Client: My target is UPF0102 protein B0I27_10273 from Bacteroidota, or possibly one domain of it: MALHNQLGKYGEELAADYLRDSGFRIIAMNWTFGKAEVDIIASIDRYIVFVEVKTRSGTEFGLPEDFVSPSKQKRLQWAAEGYIYQHDYRGEVRFDIVSVLFDERGKYRINHIEDAFWG

The starting design is a 73-residue minibinder: SIEAELRRILAALYDEFERVANEIIDLEDEVENGGPSDDERARLEREIDDKEDEFDAVRAAYFFYRAALYAVQ

Predicted complex (target, then binder):
């Protein structure tokens, strides 16, 4: 339990570093609209990108890396609408997944899935 | 003024977005984590469907009044 929470937080920091290295500007982390939560909000070019970070520690390799449940997709879409309304944003939005997969030794790989589901 | 009225309506609709979304999240959490009986699960899932219809109605109203606000600015 506590190790998984720490690994999740570390995974989010790694995802943010990856995005910065890829040319993204991080706008917010752990941003909320009510109870809906967005792990990372970032910008690149003319996009505001809402990013779901998936952190795994060795055991759930059977699921597709781009899998986000319909319920989670809906929560992210609601959060994106909250952000758009708050900032009167009229530009493009996109939803990405950043998957951080840790092995038992703490090594990791990152897979970035752009435009992972419909906005 | 008309603009001020539209802004008040939009603020209220934004609050409704948040309220309805939170209610759906609470219901979904009960389905997944509350250990409901089969009958309770069916009832909760019907309530979620009704709330999703409510959310869609609030969203439609929001976009209608936002368009009206842009037209008067």
């Amino acid at each position: 339990m506590a190790l998984h929470n720490q690994l999740g937080k570390y995974g989010e920091e790694l995802a943010a570093d990856y995005l910065r290295d890829s040319g993204f500007r991080i706008i917010a982390m752990n941003w909320t609209f009510g109870k809906a939560e967005v792990d990372i909000i970032a910008s690149i070019d003319r996009y505001i990108v809402f990013v779901e970070v998936k952190t795994r520690s060795g055991t759930e390799f059977g699921l597709p890396e781009d899998f986000v449940s319909p319920s989670k997709q809906k929560r992210l879409q609601w959060a994106a609408e909250g952000y758009i309304y708050q900032h009167d944003y009229r530009g493009e939005v996109r939803f990405d997944i950043v998957s951080v997969l840790f092995d038992e030794r703490g090594k990791y790989r990152i897979n970035h899935i752009e435009d992972a589901f419909w906005g | 003024s008309i603009e001020a009225e539209l802004r008040r309506i939009l603020a209220a609709l934004y609050d409704e977005f948040e309220r309805v979304a939170n209610e759906i999240i609470d219901l979904e959490d009960e389905v997944e984590n509350g250990g409901p009986s089969d009958d309770e699960r069916a009832r909760l899932e019907r309530e979620i469907d009704d709330k999703e219809d409510e959310f869609d109605a609030v969203r439609a109203a929001y976009f209608f009044y936002r368009a009206a606000l842009y037209a008067v600015q």

How does it sit?

Consultant: The helical binder has no reliable placement, so its contacts can't be assigned. All structures and outcomes here are computed, not measured. Each candidate is compared with the template, the best design so far.

Client: What about Tyr14→Asp with Phe17→Tyr, in the binder's first helix?

Consultant: The predicted effect is negative. The pose remains uncertain, so contacts offer no explanation.

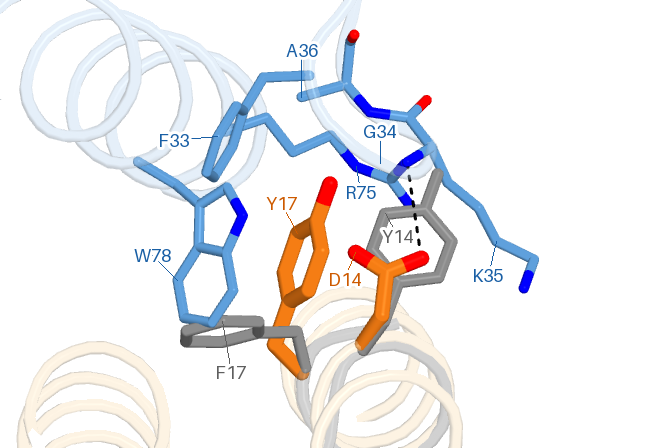
Tyr14→Asp and Phe17→Tyr near target Phe33 and Trp78, with the old binder laid onto the new pose; old side chains are gray, new ones orange and target residues blue. Here and below, any dashes link polar atoms that lie close in one sampled model; some don't hold up in repeat predictions, and the text doesn't count them.

Client: Glu28→Met in the first helix, with Tyr70→Arg in the second?

Consultant: That ranks about level, still without a dependable pose.

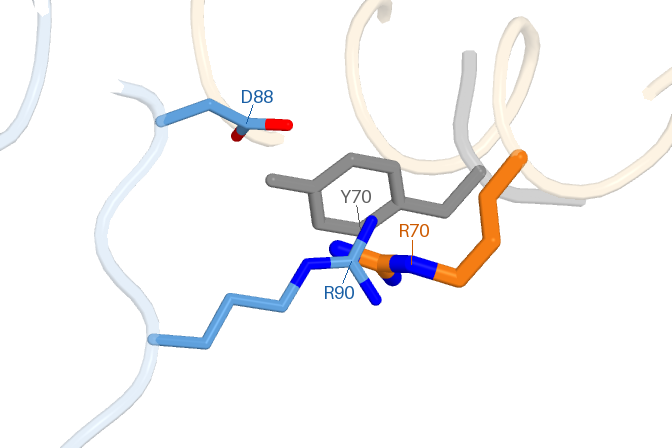
Tyr70→Arg with target Asp88 and Arg90.

Client: Glu18→Met with Arg59→Tyr, again one in each helix?

Consultant: It ranks lower, and its placement is too uncertain to say why.

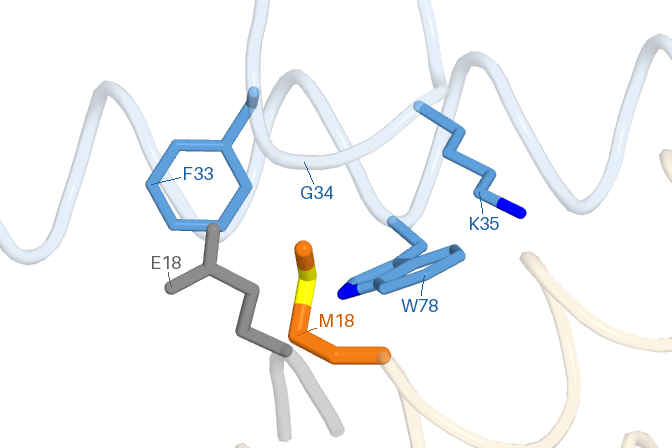
Glu18→Met with target Phe33, Gly34, Lys35 and Trp78.

Client: And Arg59→Tyr alone?

Consultant: This is expected to be a weaker binder, also with no settled pose. The starting design remains the template.

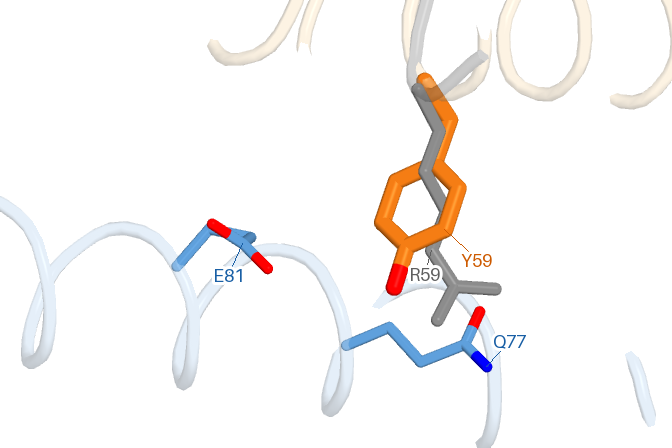
Arg59→Tyr near target Gln77 and Glu81, with the old binder laid onto the new pose.

Client: Suppose Glu28→Met comes with Phe55→Ile, in the second helix?

Consultant: The predicted effect is strongly positive, and this becomes the template. A defined pose appears: Met28 lies against the target's Ser71, Arg75 and Trp78, and Ile55 also meets Trp78. Two nonpolar side chains plausibly fit well around that large ring. Neither swap appears alone, so I can't divide the credit.

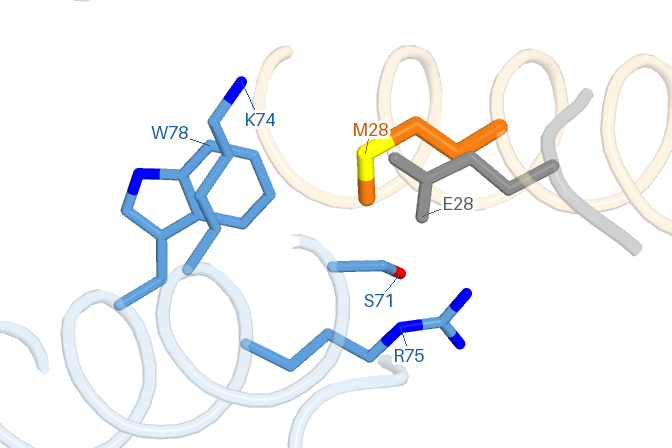
Glu28→Met with target Ser71, Lys74, Arg75 and Trp78.

Client: Arg59 in this template forms a salt bridge with target Glu81. What does Arg59→Gln do?

Consultant: It ranks far lower. Gln59 hydrogen-bonds to Glu81 but has no charge to pair with it. Binder Tyr14 gains a hydrogen bond to target Gln86, while Met28 loses its packing on Arg75 and Trp78. The salt bridge probably helps hold the binder in register.

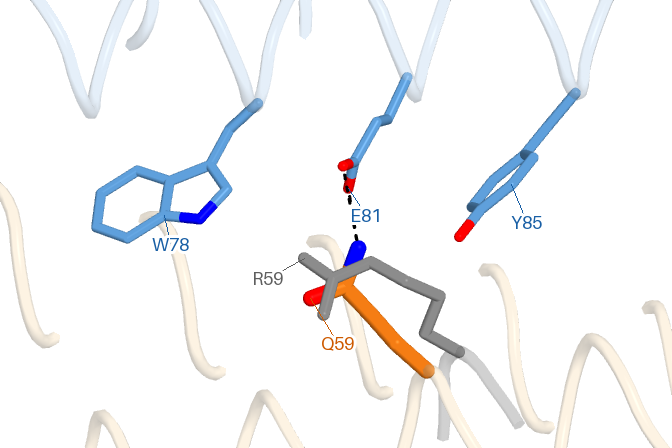
Arg59→Gln with target Trp78, Glu81 and Tyr85.

Client: Glu18→Tyr with Tyr62→His? Glu18 rests on target Phe33 and Gly34, hydrogen-bonding to Gly34's backbone. Tyr62 packs against target Tyr85 and bonds to its backbone.

Consultant: Expect a much weaker binder. Tyr18 keeps the old contacts, but His62 keeps only the packing. Binder Asn22 and Ile25 also lose packing on the Gly34–Lys35 loop, though Met28 reaches Lys74. Either the missing bond or a bulky ring disturbing the loop could be responsible.

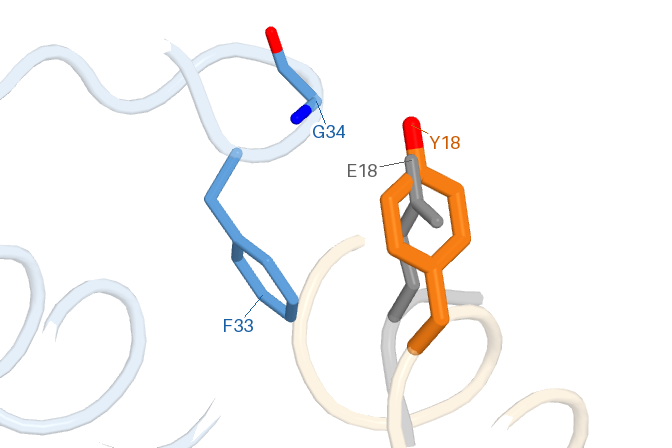
Glu18→Tyr with target Phe33 and Gly34.

Client: Asp26 packs and pairs with target Lys35, while Glu32 pairs with Arg75 and hydrogen-bonds to Ser71. How about Asp26→Ser and Glu32→Ala?

Consultant: The predicted effect is negative. Ser26 hydrogen-bonds to Lys35, and Ala32 makes no lasting contact. Taking acids away from a positively charged patch is the likely cost.

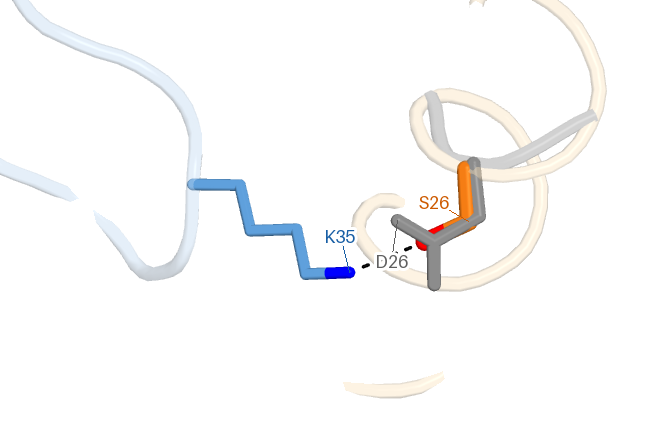
Asp26→Ser with target Lys35.

Client: Tyr14→Asn with Ile25→Phe? Tyr14 lies against target Phe33, Gly82, Tyr85 and Gln86, and Ile25 against Lys35, Ala36, Arg75 and Trp78.

Consultant: This candidate ranks lower. Asn14 only grazes Tyr85, and Phe25 trades Lys35 for Phe33. Binder Ala21 and Ile55 come off Trp78, although Glu52 now meets it and Met28 meets Lys74. Lost nonpolar cover at 14 or crowding at 25 could explain it.

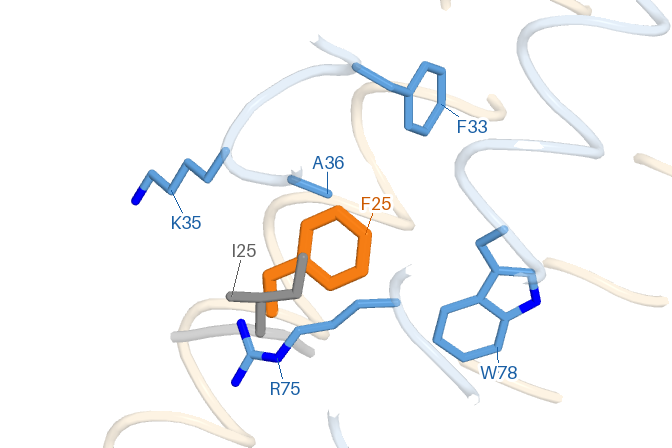
Ile25→Phe with target Phe33, Lys35, Ala36, Arg75 and Trp78.

Client: Asn22 sits against target Gly34 and Lys35, bonding to Lys35's backbone. What about Asn22→Asp?

Consultant: The predicted effect is neutral, so the template stays. Asp22 makes the same contacts with a similar shape, and its charge apparently adds little.

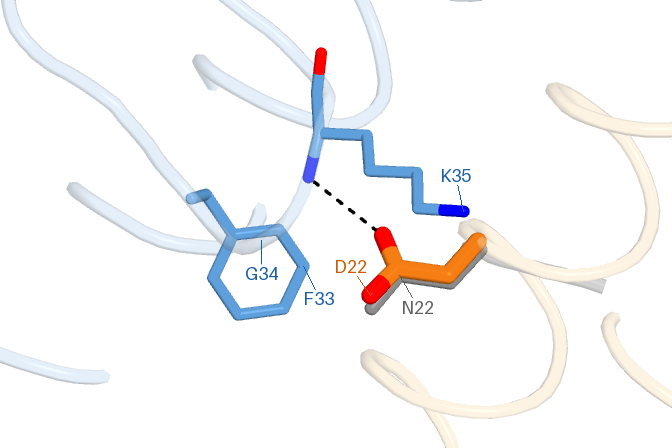
Asn22→Asp with target Phe33, Gly34 and Lys35.

Client: Ala21 touches target Trp78, and Tyr70 leans on Arg90. How do Ala21→Phe and Tyr70→Arg fare?

Consultant: They rank far lower, and the pose becomes unreliable. Phenylalanine may not fit where alanine did, and Arg70 would put a positive charge near Arg90. Either could contribute.

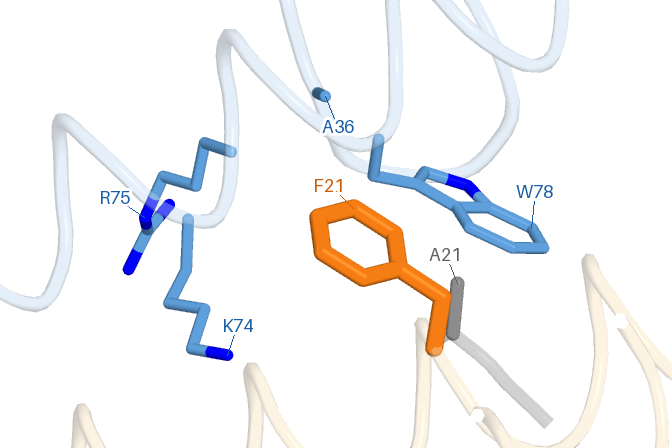
Ala21→Phe with target Ala36, Lys74, Arg75 and Trp78.

Client: What if that same alanine takes Ala21→Glu, alongside Asn22→Asp at the loop?

Consultant: A much weaker binder is expected, with no trustworthy placement. Asp22 is tolerated alone, which points to Glu21. The space beside target Trp78 probably can't take a larger, charged group.

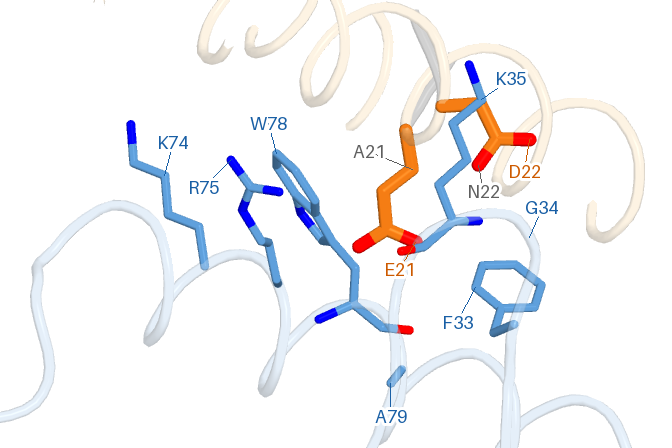
Ala21→Glu and Asn22→Asp near target Lys35 and Trp78, with the variant laid onto the earlier design's pose.

Client: Tyr14→Trp, where tyrosine covers target Phe33, Gly82, Tyr85 and Gln86?

Consultant: The predicted effect is strongly negative. Trp14 retains only Phe33 and Tyr85. Farther along, binder Met28 shifts from Arg75 to Lys74, and Glu32 loses its salt bridge to Arg75. The bigger ring may nudge the whole helix.

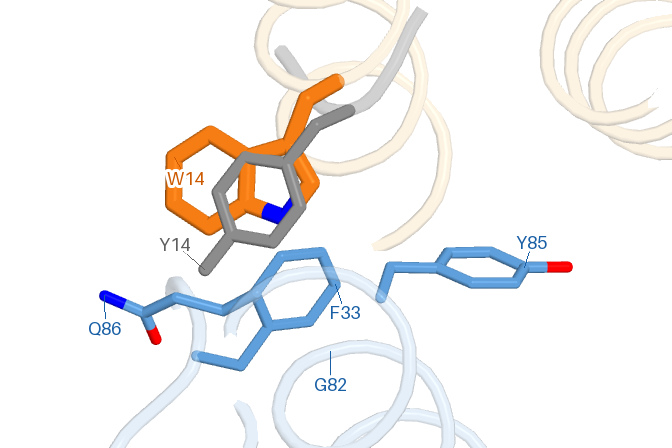
Tyr14→Trp with target Phe33, Gly82, Tyr85 and Gln86.

Client: Glu18→Val with Tyr70→Arg, at the contacts with target Phe33–Gly34 and Arg90?

Consultant: That ranks far lower, and no pose is convincing. Valine is short and its side chain can't hydrogen-bond, but Arg70 might equally be the problem.

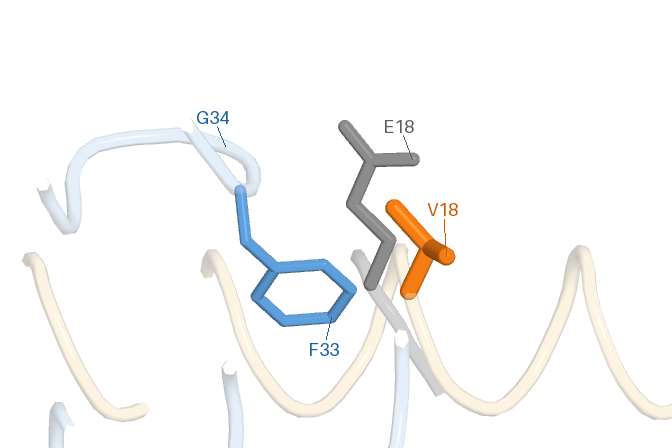
Glu18→Val with target Phe33 and Gly34.

Client: Glu18→Gln at that loop, with Arg66→Lys? Arg66 pairs with target Asp88 but also presses against the like-charged Arg90.

Consultant: This is expected to be a stronger binder, and it becomes the template. Gln18 still packs on Phe33 and Gly34, without the backbone bond. Lys66 keeps the Asp88 salt bridge and no longer crowds Arg90. Reduced repulsion is a plausible reason, though either swap could be helping.

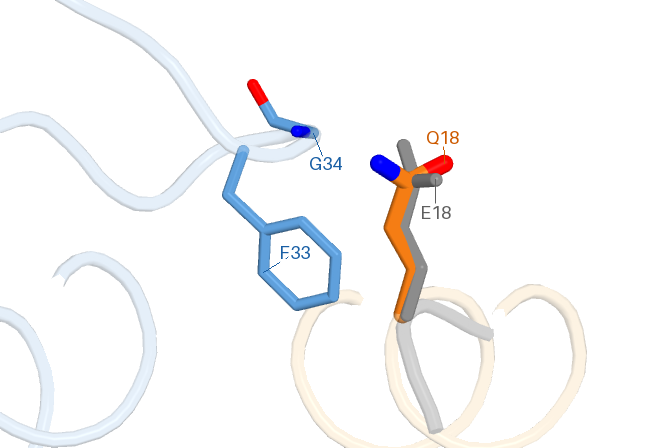
Glu18→Gln with target Phe33 and Gly34.

Client: Tyr14 still spans target Phe33, Gly82, Tyr85 and Gln86. What does Tyr14→Ile do?

Consultant: It ranks higher and is carried forward. Ile14 keeps those contacts except Gly82, while binder Tyr70 loses a hydrogen bond to Asp88. The contacts don't explain the gain by themselves. Perhaps a compact nonpolar side chain covers this patch without tryptophan's bulk or asparagine's polarity.

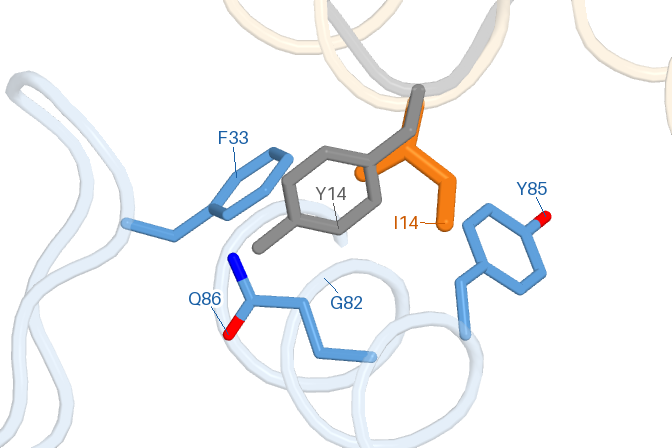
Tyr14→Ile with target Phe33, Gly82, Tyr85 and Gln86.

Client: Gln18→Arg with Asp29→Gly? Gln18 rests on target Phe33 and Gly34, and Asp29 forms a salt bridge with Arg75.

Consultant: The predicted effect is negative. Arg18 keeps the packing, but Gly29 has no steady contact, and binder Tyr70 loses its hydrogen bond to Arg90. The missing charge pair may matter, and glycine tends to destabilize helices, though Arg18 can't be excluded.

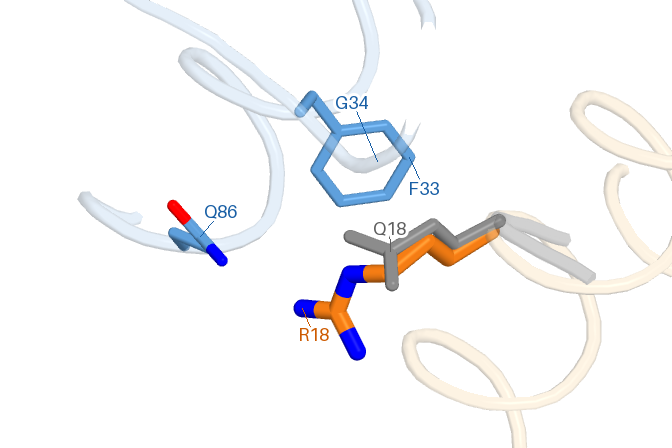
Gln18→Arg with target Phe33, Gly34 and Gln86.

Client: Which design comes out best?

Consultant: The one carrying Tyr14→Ile, Glu18→Gln, Glu28→Met, Phe55→Ile and Arg66→Lys. It ranks far higher than the start and has a confidently predicted interface: SIEAELRRILAALIDEFQRVANEIIDLMDEVENGGPSDDERARLEREIDDKEDEIDAVRAAYFFYKAALYAVQ

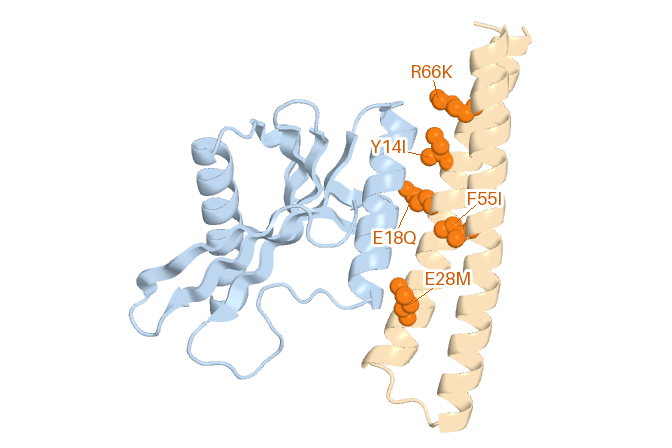
The final complex, with the target pale blue, the binder pale orange and side chains that differ from the start as orange spheres.

Client: So what does this target want from a binder?

Consultant: The predictions favor a snug nonpolar center. Binder Phe17, Ala21, Ile24, Ile25, Met28 and Ile55 surround target Trp78, and position 21 seems to need a small side chain. Ile14, Phe17, Tyr62 and Phe63 cover target Tyr85, with isoleucine preferred to either tyrosine or tryptophan at 14. Gln18 and Asn22 lie along the target's Phe33–Lys35 loop, where Asp22 does about as well.

Around that center, they favor complementary charges. Binder Asp26 pairs with Lys35, Asp29 and Glu32 with Arg75, Glu52 with Lys74, Arg59 with Glu81, and Lys66 with Asp88, while Tyr70 meets Arg90.

The clearest things to avoid are tryptophan at 14 and losing the positive charge at 59. Paired swaps also argue, less directly, against bulk or charge at 21, removing the acids that face Lys35 and Arg75, and placing arginine close to target Arg90.